The target is a tissue inhibitor of metalloproteinase from Flavobacteriaceae.

Target sequence: MKNAILILTLFFSIGSYACDCDGILTIEKAFKHSEKVFTGKIISIDPYNSKVYENGDETIEEYSNVKVKIEITNSFKGNSKKIIEIITGIGGGDCGYDFILGEEYLIFAYDNGIYTEKNDGIMETTICDGNGKMSDRKEWMNYLKKLK

Starting minibinder: SALNLKIVEMKLKKFSRQYEEIDRFLAEKGAKSPEAAAEGQAALEKVNADFEQFLDLLAEQIEKDLAQ

Folding the sequences together gives this model.
Amino acid sequence: MKNAILILTLFFSIGSYACDCDGILTIEKAFKHSEKVFTGKIISIDPYNSKVYENGDETIEEYSNVKVKIEITNSFKGNSKKIIEIITGIGGGDCGYDFILGEEYLIFAYDNGIYTEKNDGIMETTICDGNGKMSDRKEWMNYLKKLK
Amino acid sequence: SALNLKIVEMKLKKFSRQYEEIDRFLAEKGAKSPEAAAEGQAALEKVNADFEQFLDLLAEQIEKDLAQ
Repeated sequence: MKNAILILTLFFSIGSYACDCDGILTIEKAFKHSEKVFTGKIISIDPYNSKVYENGDETIEEYSNVKVKIEITNSFKGNSKKIIEIITGIGGGDCGYDFILGEEYLIFAYDNGIYTEKNDGIMETTICDGNGKMSDRKEWMNYLKKLK
Repeated sequence: SALNLKIVEMKLKKFSRQYEEIDRFLAEKGAKSPEAAAEGQAALEKVNADFEQFLDLLAEQIEKDLAQ
């Protein structure tokens, strides 16, 4: 009984080792789906407690995500301060996007509810949302600049 | 001044947990079932690929830091 329950739990855990994105992403789909679209330089990446659950009378917090601060260089959608904070996963099966500190990216973000509570106003991003280094997004940047 | 060591530690702890889970699964189910052994091996290959990607990204961050 205990071994069967443990193994069933492990099967669910093992099944979460991969991130699978829906279909082919176009700039039009990424832009339409996002609440904020901007370019910016990554100025910090910090552990973030996005998940809280109960174990008996205890509330257990687990740091499974990251908070990314970005100094915005251009904004194409949504109102943003000079600095924005977004949440993503740490990578692998949680679909987190791996940012490099000090690098500039084109970023697509919205209140997805995958890492935090949906509709809590906290912007999130994943490897499925169209993010890329500026060097990898030249065509998409041309499209976005024409929209302004 | 330093690579974000908190994030590196957090990612290493996640990988360590994933390897422990797979190792335990292979020891308990993989030894008794060819299908479970194959499933555990596939999970191991995915985690290894993720770890290699982590090392590549870490190397890229270091190169960027040294170029400044």

All structures and changes in binding described here are computed predictions, not measurements.

In the first step, the K6L/I7P/Q18I/E60Q variant's predicted affinity for the target drops sharply. In the starting binder, Lys6 and Ile7 lie against target Pro47, Gln18 meets target Tyr17, and Glu60 pairs with target Lys133. The variant cannot be placed reliably. Proline may disrupt the first helix, but no mutation is tested separately.

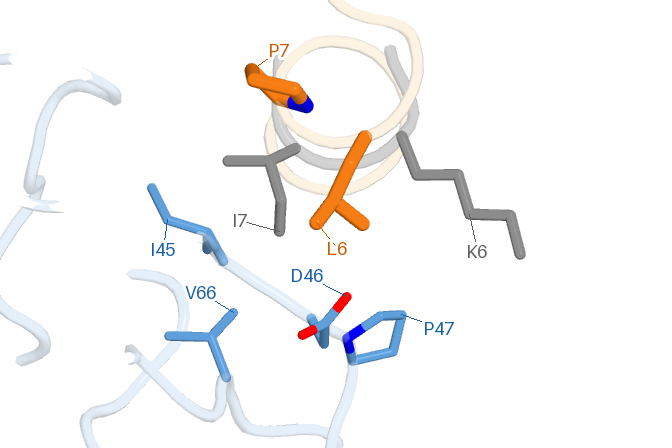
K6L and I7P near target Ile45, Asp46 and Pro47, with old side chains gray, new ones orange and target residues blue. The close-ups each come from a single predicted structure, whose polar contacts are dashed; the description keeps to bonds found in a majority of the models.

As a result of L57Y, much of the predicted affinity is lost. Leu57, on the binder's second helix, rests against target Asp98 and Ile100. With tyrosine there, no dependable pose emerges, so the contacts cannot explain the loss. The starting sequence remains the working design.

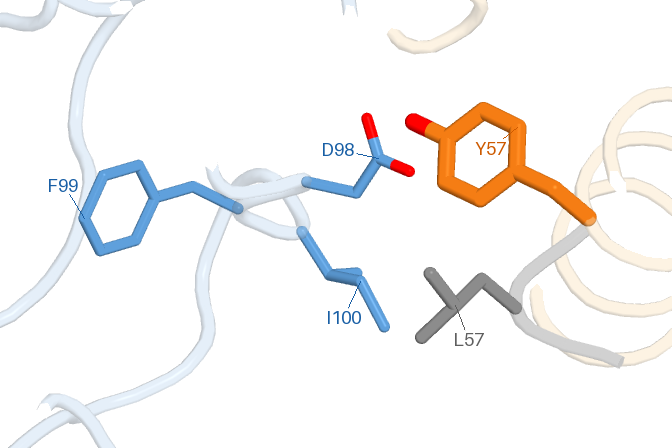
L57Y beside target Asp98, Phe99 and Ile100.

Checked in silico, D50F looks like a binder upgrade. Asp50, on the second helix, only grazes target Tyr17, Gly92 and Gly93, whereas phenylalanine settles against Tyr17 and Gly92. Binder Lys11 also gains a hydrogen bond to the backbone of target Ile90. Glycines leave their backbone exposed, and a flat ring probably covers it better than a short, charged side chain. D50F enters the working design.

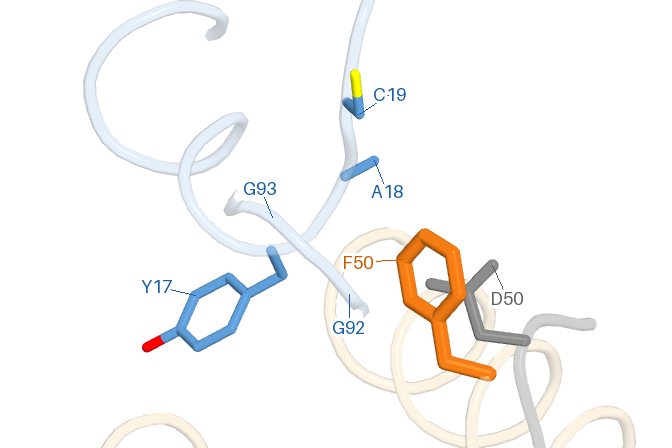
D50F with target Tyr17, Gly92 and Gly93.

Variant L57R, scored against the target, shows essentially no change in predicted affinity. Arginine keeps leucine's contacts and adds a salt bridge and a backbone hydrogen bond with target Asp98. However, binder Lys11 and Lys14 lose their hydrogen bonds to the backbone of target Ile90 and Gly91, which may cancel the benefit. Leu57 stays.

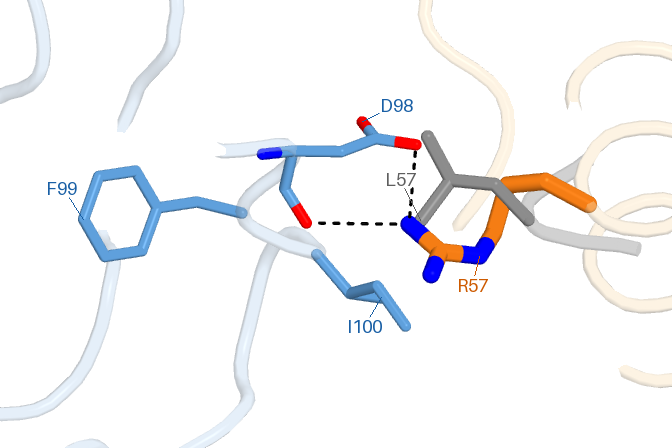
L57R beside target Asp98, Phe99 and Ile100.

Taken as a set, S1W/N4V/I7R/K11N appears to strongly disfavor binding in the prediction. Binder Ser1 has no lasting contact, but Asn4 bonds to the backbone of target Ile45, Ile7 covers target Ile45 to Pro47, and Lys11 pairs with target Asp98. The variant has no reliable pose. Valine cannot make asparagine's side-chain hydrogen bond and asparagine lacks lysine's charge, so several anchors may fail together.

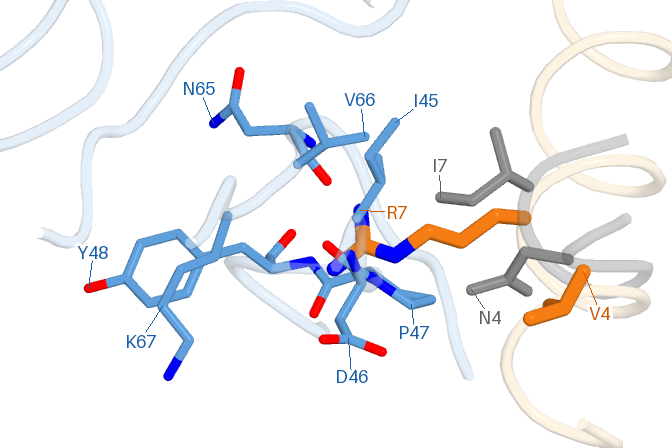
I7R and N4V laid onto the earlier design's pose, near target Ile45, Asp46 and Pro47.

Grafting Q53E/L57Y onto the working design improves its predicted grip on the target. Binder position 53 makes no stable contact before or after. Tyr57 keeps leucine's partners and also reaches target Phe99, hydrogen bonding to its backbone, while binder Gln61 lets go of target Leu101. Since L57Y failed in the starting design, its effect seems to depend on context, perhaps Phe50 or Glu53. Both mutations are carried forward.

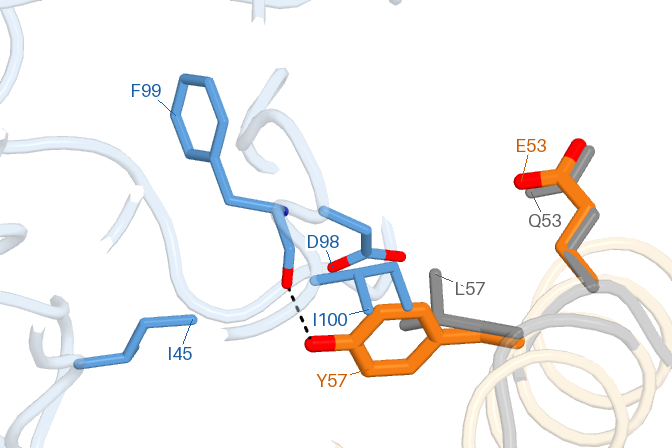
L57Y and Q53E with target Asp98, Phe99 and Ile100.

The A27K variant's predicted affinity is maintained. Neither alanine nor lysine at this site on the binder's first helix engages the target, which probably explains the indifference. The mutation is not adopted.

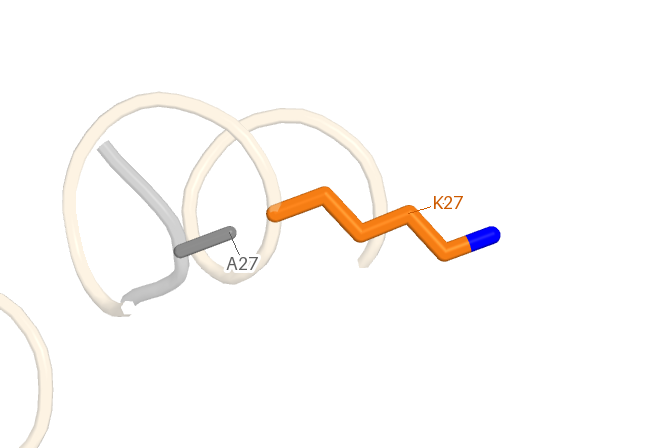
A27K, with no target residue close enough to draw.

With A2K/E60L, predicted affinity toward the target is lost. Binder Ala2 only brushes target Ile100 and Leu101, and lysine makes no lasting contact. Leu60 gives up both glutamate's contact with Ile100 and its salt bridge to target Lys133. The binder shifts, and its Tyr57 loses the hydrogen bond to target Phe99. Either mutation could be responsible, and neither is kept.

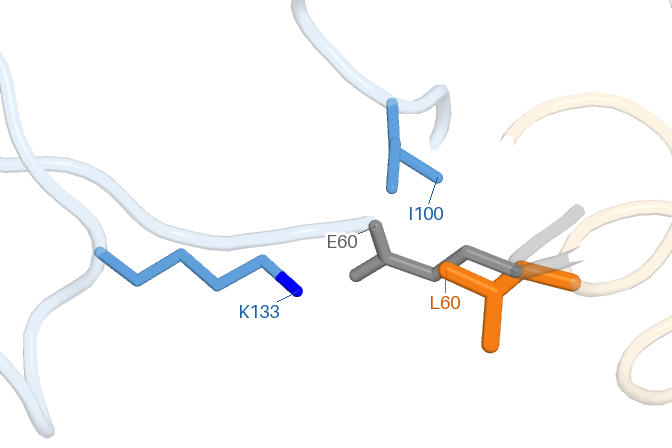
E60L near target Ile100 and Lys133.

Checked in silico, A27K/A31P/Y57L/Q61L looks like a wash. Binder positions 27 and 31 stay clear of the target, and Leu61 touches target Ile100 as glutamine does. Leu57 gives up target Phe99 but retains Asp98 and Ile100, suggesting that the tyrosine's hydrogen bond is dispensable here. The working design is unchanged.

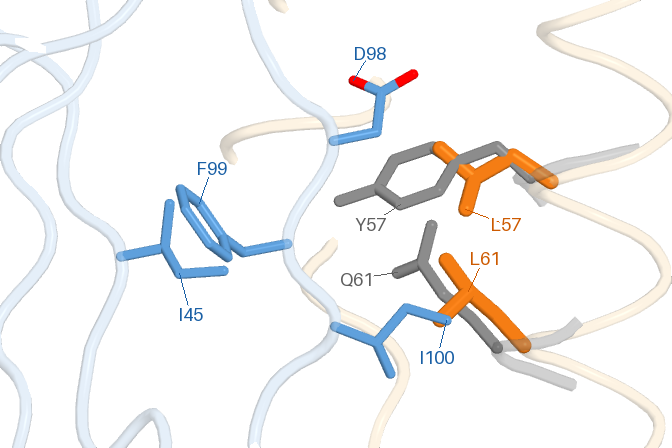
Y57L and Q61L with target Asp98, Phe99 and Ile100.

Scoring E35M against the target gives no real change in predicted affinity. Position 35, on the binder's second helix, has no persistent partner as either residue. Binder Glu39 gains a hydrogen bond to the backbone of target Ile14, to no evident benefit. Glu35 stays.

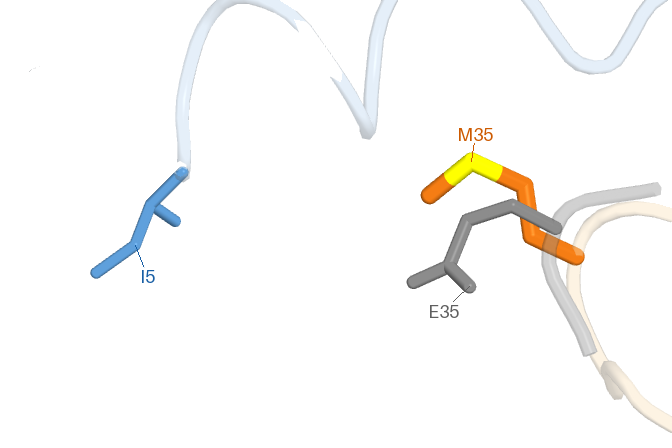
E35M near target Ile5.

Taken together, R17K/F25A/F50Q/Q61L is predicted to disfavor binding heavily. Binder Lys17 preserves the salt bridge to target Glu62, Ala25 still meets target Ile14, and Leu61 stays on target Ile100. Gln50 retains target Gly92 but loses Tyr17 and Gly93, and binder Lys14 and Gln18 lose their hold on Gly92. Weaker coverage of this glycine loop is a plausible cause, though this step cannot isolate it.

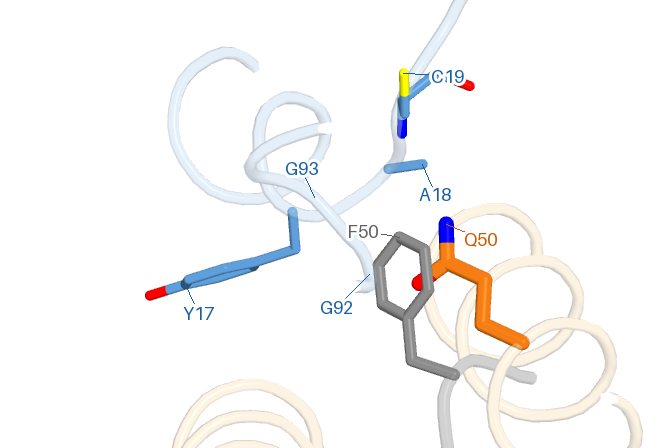
F50Q with target Tyr17, Gly92 and Gly93.

Adding K6I/E21F to the working design greatly loosens its predicted grip. On the binder's first helix, Lys6 forms a salt bridge with target Asp46 and Glu21 hydrogen bonds to target Tyr17. Neither hydrophobic replacement can make those bonds, which may be why no convincing pose is found. Both are discarded.

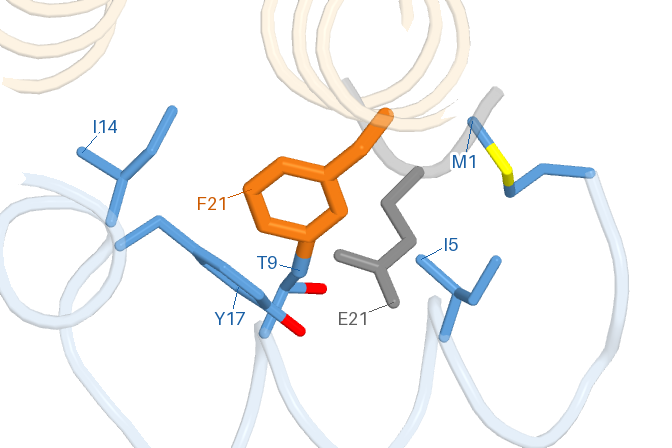
E21F near target Ile14 and Tyr17.

The F25Y variant's predicted affinity holds steady. Either ring on the binder's first helix leans against target Ile14, and the added hydroxyl finds no partner. Phe25 stays.

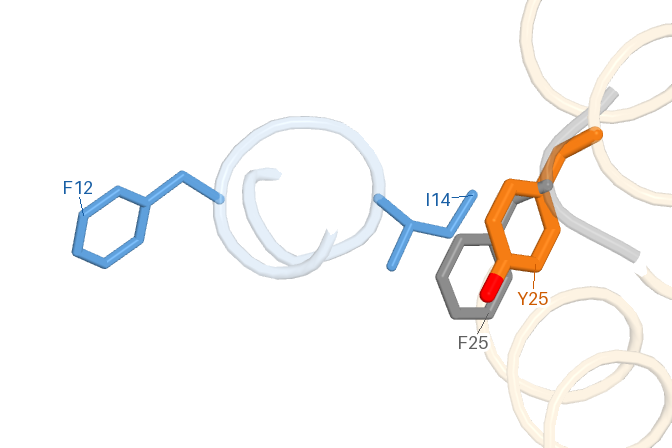
F25Y beside target Phe12 and Ile14.

As a result of A2M/K11F/E39I/E60V, a large share of predicted affinity is lost. Binder Ala2 is peripheral, Glu39 touches target Ile14, and Glu60 pairs with target Lys133. Lys11 bonds to both target Asp98 and the backbone of Ile90, which a phenylalanine side chain cannot do. That is a plausible cause, but the variant has no reliable pose and the blame cannot be divided.

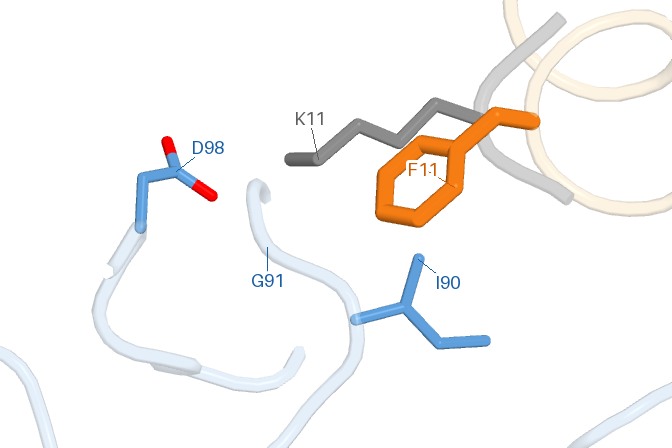
K11F with target Ile90, Gly91 and Asp98.

Checked in silico, F50N/Y57L comes out about even. Binder Asn50 trades the ring's contacts for a hydrogen bond to the backbone of target Tyr17. Leu57 loses target Phe99, while binder Gln61 regains its backbone hydrogen bond to target Leu101. These exchanges may balance, so an aromatic ring at 50 is apparently not the only option. Neither mutation is adopted.

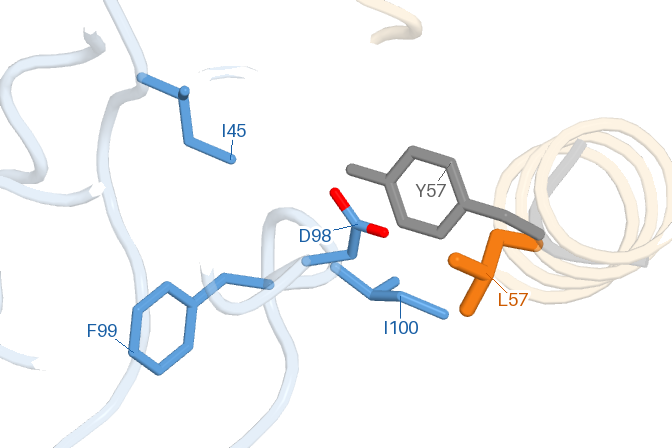
Y57L beside target Asp98, Phe99 and Ile100.

Variant F50Q, scored against the target, shows a large loss in predicted affinity. The binder's ring against target Tyr17, Gly92 and Gly93 is gone, and no trustworthy pose remains. This mutation could therefore account for the earlier R17K/F25A/F50Q/Q61L loss. Asparagine was tolerated alongside Y57L, so polarity alone is an unlikely explanation; the longer glutamine may supply neither the ring's fit nor asparagine's hydrogen bond.

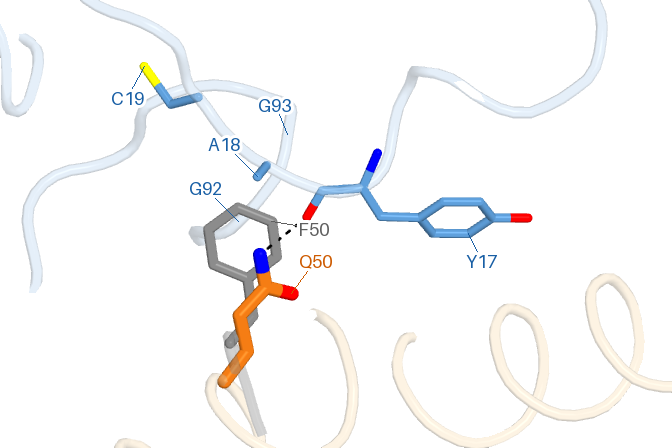
F50Q near target Tyr17, Ala18, Gly92 and Gly93.

In combination, E21K/I22V/Y57F/K64R is expected to disfavor binding. Binder Lys21 loses the hydrogen bond to target Tyr17, and the smaller Val22 hardly reaches that ring. Phe57 keeps tyrosine's packing without its hydrogen bond, while Arg64 retains the salt bridge to target Glu103 and adds a bond to the backbone of Gly102. Because leucine was tolerated at 57, the weakened hold on Tyr17 is the likelier cause. The set is dropped.

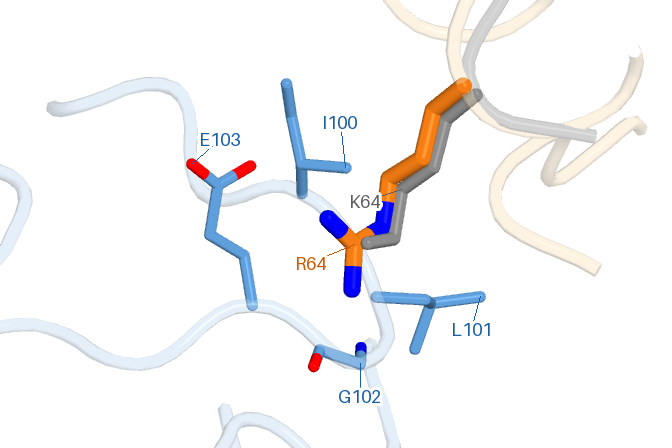
K64R with target Gly102 and Glu103.

Grafting A27K/A31P/Q41E/E60S onto the working design tightens its predicted grip. Binder positions 27, 31 and 41 make no lasting contact, and Ser60 stays against target Ile100 without the salt bridge to Lys133. Elsewhere, binder Met10 gains target Val66, Phe50 exchanges target Tyr17 for Gly91, and Glu53 comes close to the like-charged target Asp98. These contacts do not clearly explain the gain, and no single mutation can be credited. All four are carried forward.

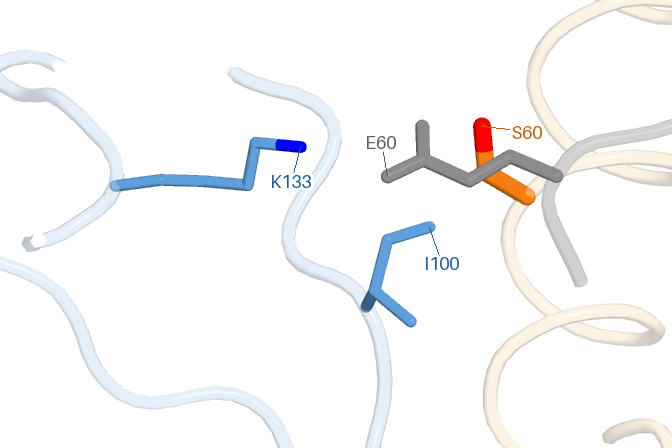
E60S near target Ile100 and Lys133.

The M10F/K14F variant's predicted affinity falls steeply. On the binder's first helix, Met10 fits among target Pro47, Tyr63, Val66 and Ile90, while Lys14 bonds to target Asp94 and the backbone of Gly91. The variant cannot be placed with confidence. Rigid rings may crowd this region, and Phe14 cannot replace lysine's polar bonds. Neither is kept.

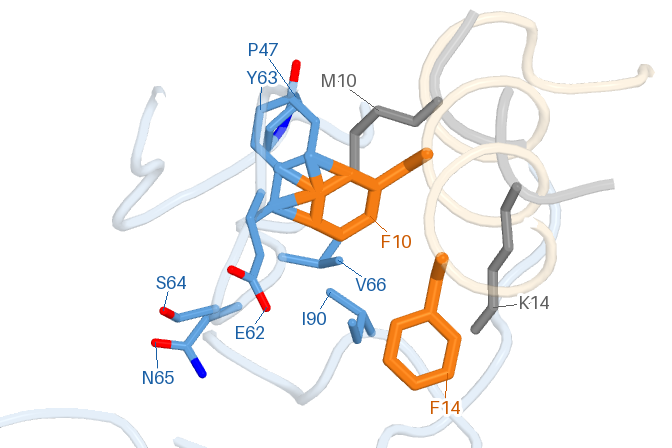
M10F and K14F with target Pro47, Tyr63, Val66 and Ile90.

The best design overall carries A27K/A31P/Q41E/D50F/Q53E/L57Y/E60S. It is predicted to bind far better than the start, with a confidently modelled interface.

Final minibinder: SALNLKIVEMKLKKFSRQYEEIDRFLKEKGPKSPEAAAEGEAALEKVNAFFEEFLDYLASQIEKDLAQ

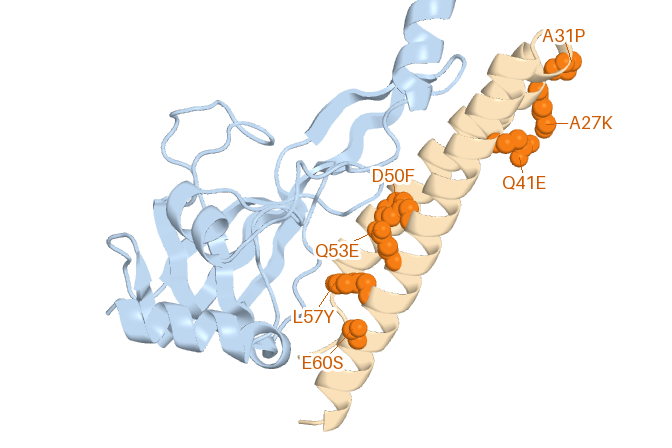
The final complex, with the target pale blue, the binder pale orange and side chains that differ from the start as orange spheres.

On the binder's first helix, the predictions favor hydrophobic Ile7 and flexible Met10 around target Pro47, with Lys11 and Lys14 meeting target Asp98, Asp94 and the backbone of Ile90 and Gly91. They also favor surrounding target Tyr17 with a hydrogen-bonding Glu21 and a hydrophobic Ile22, and placing phenylalanine or tyrosine at binder position 25 against target Ile14. Apart from position 25, these preferences rest on combined mutations.

On the second helix, the clearest predicted gain comes from phenylalanine at 50, over the target's glycine loop; asparagine is tolerated with Leu57. Position 57 needs to cover target Asp98 and Ile100, which leucine, arginine or, in the right context, tyrosine can do. Serine suffices at 60 in the final design, and Lys64 supplies a positive partner for target Glu103. The predictions argue against glutamine at 50, against replacing the first helix's bonded charges with hydrophobic side chains, and against assuming that an extra salt bridge will strengthen binding.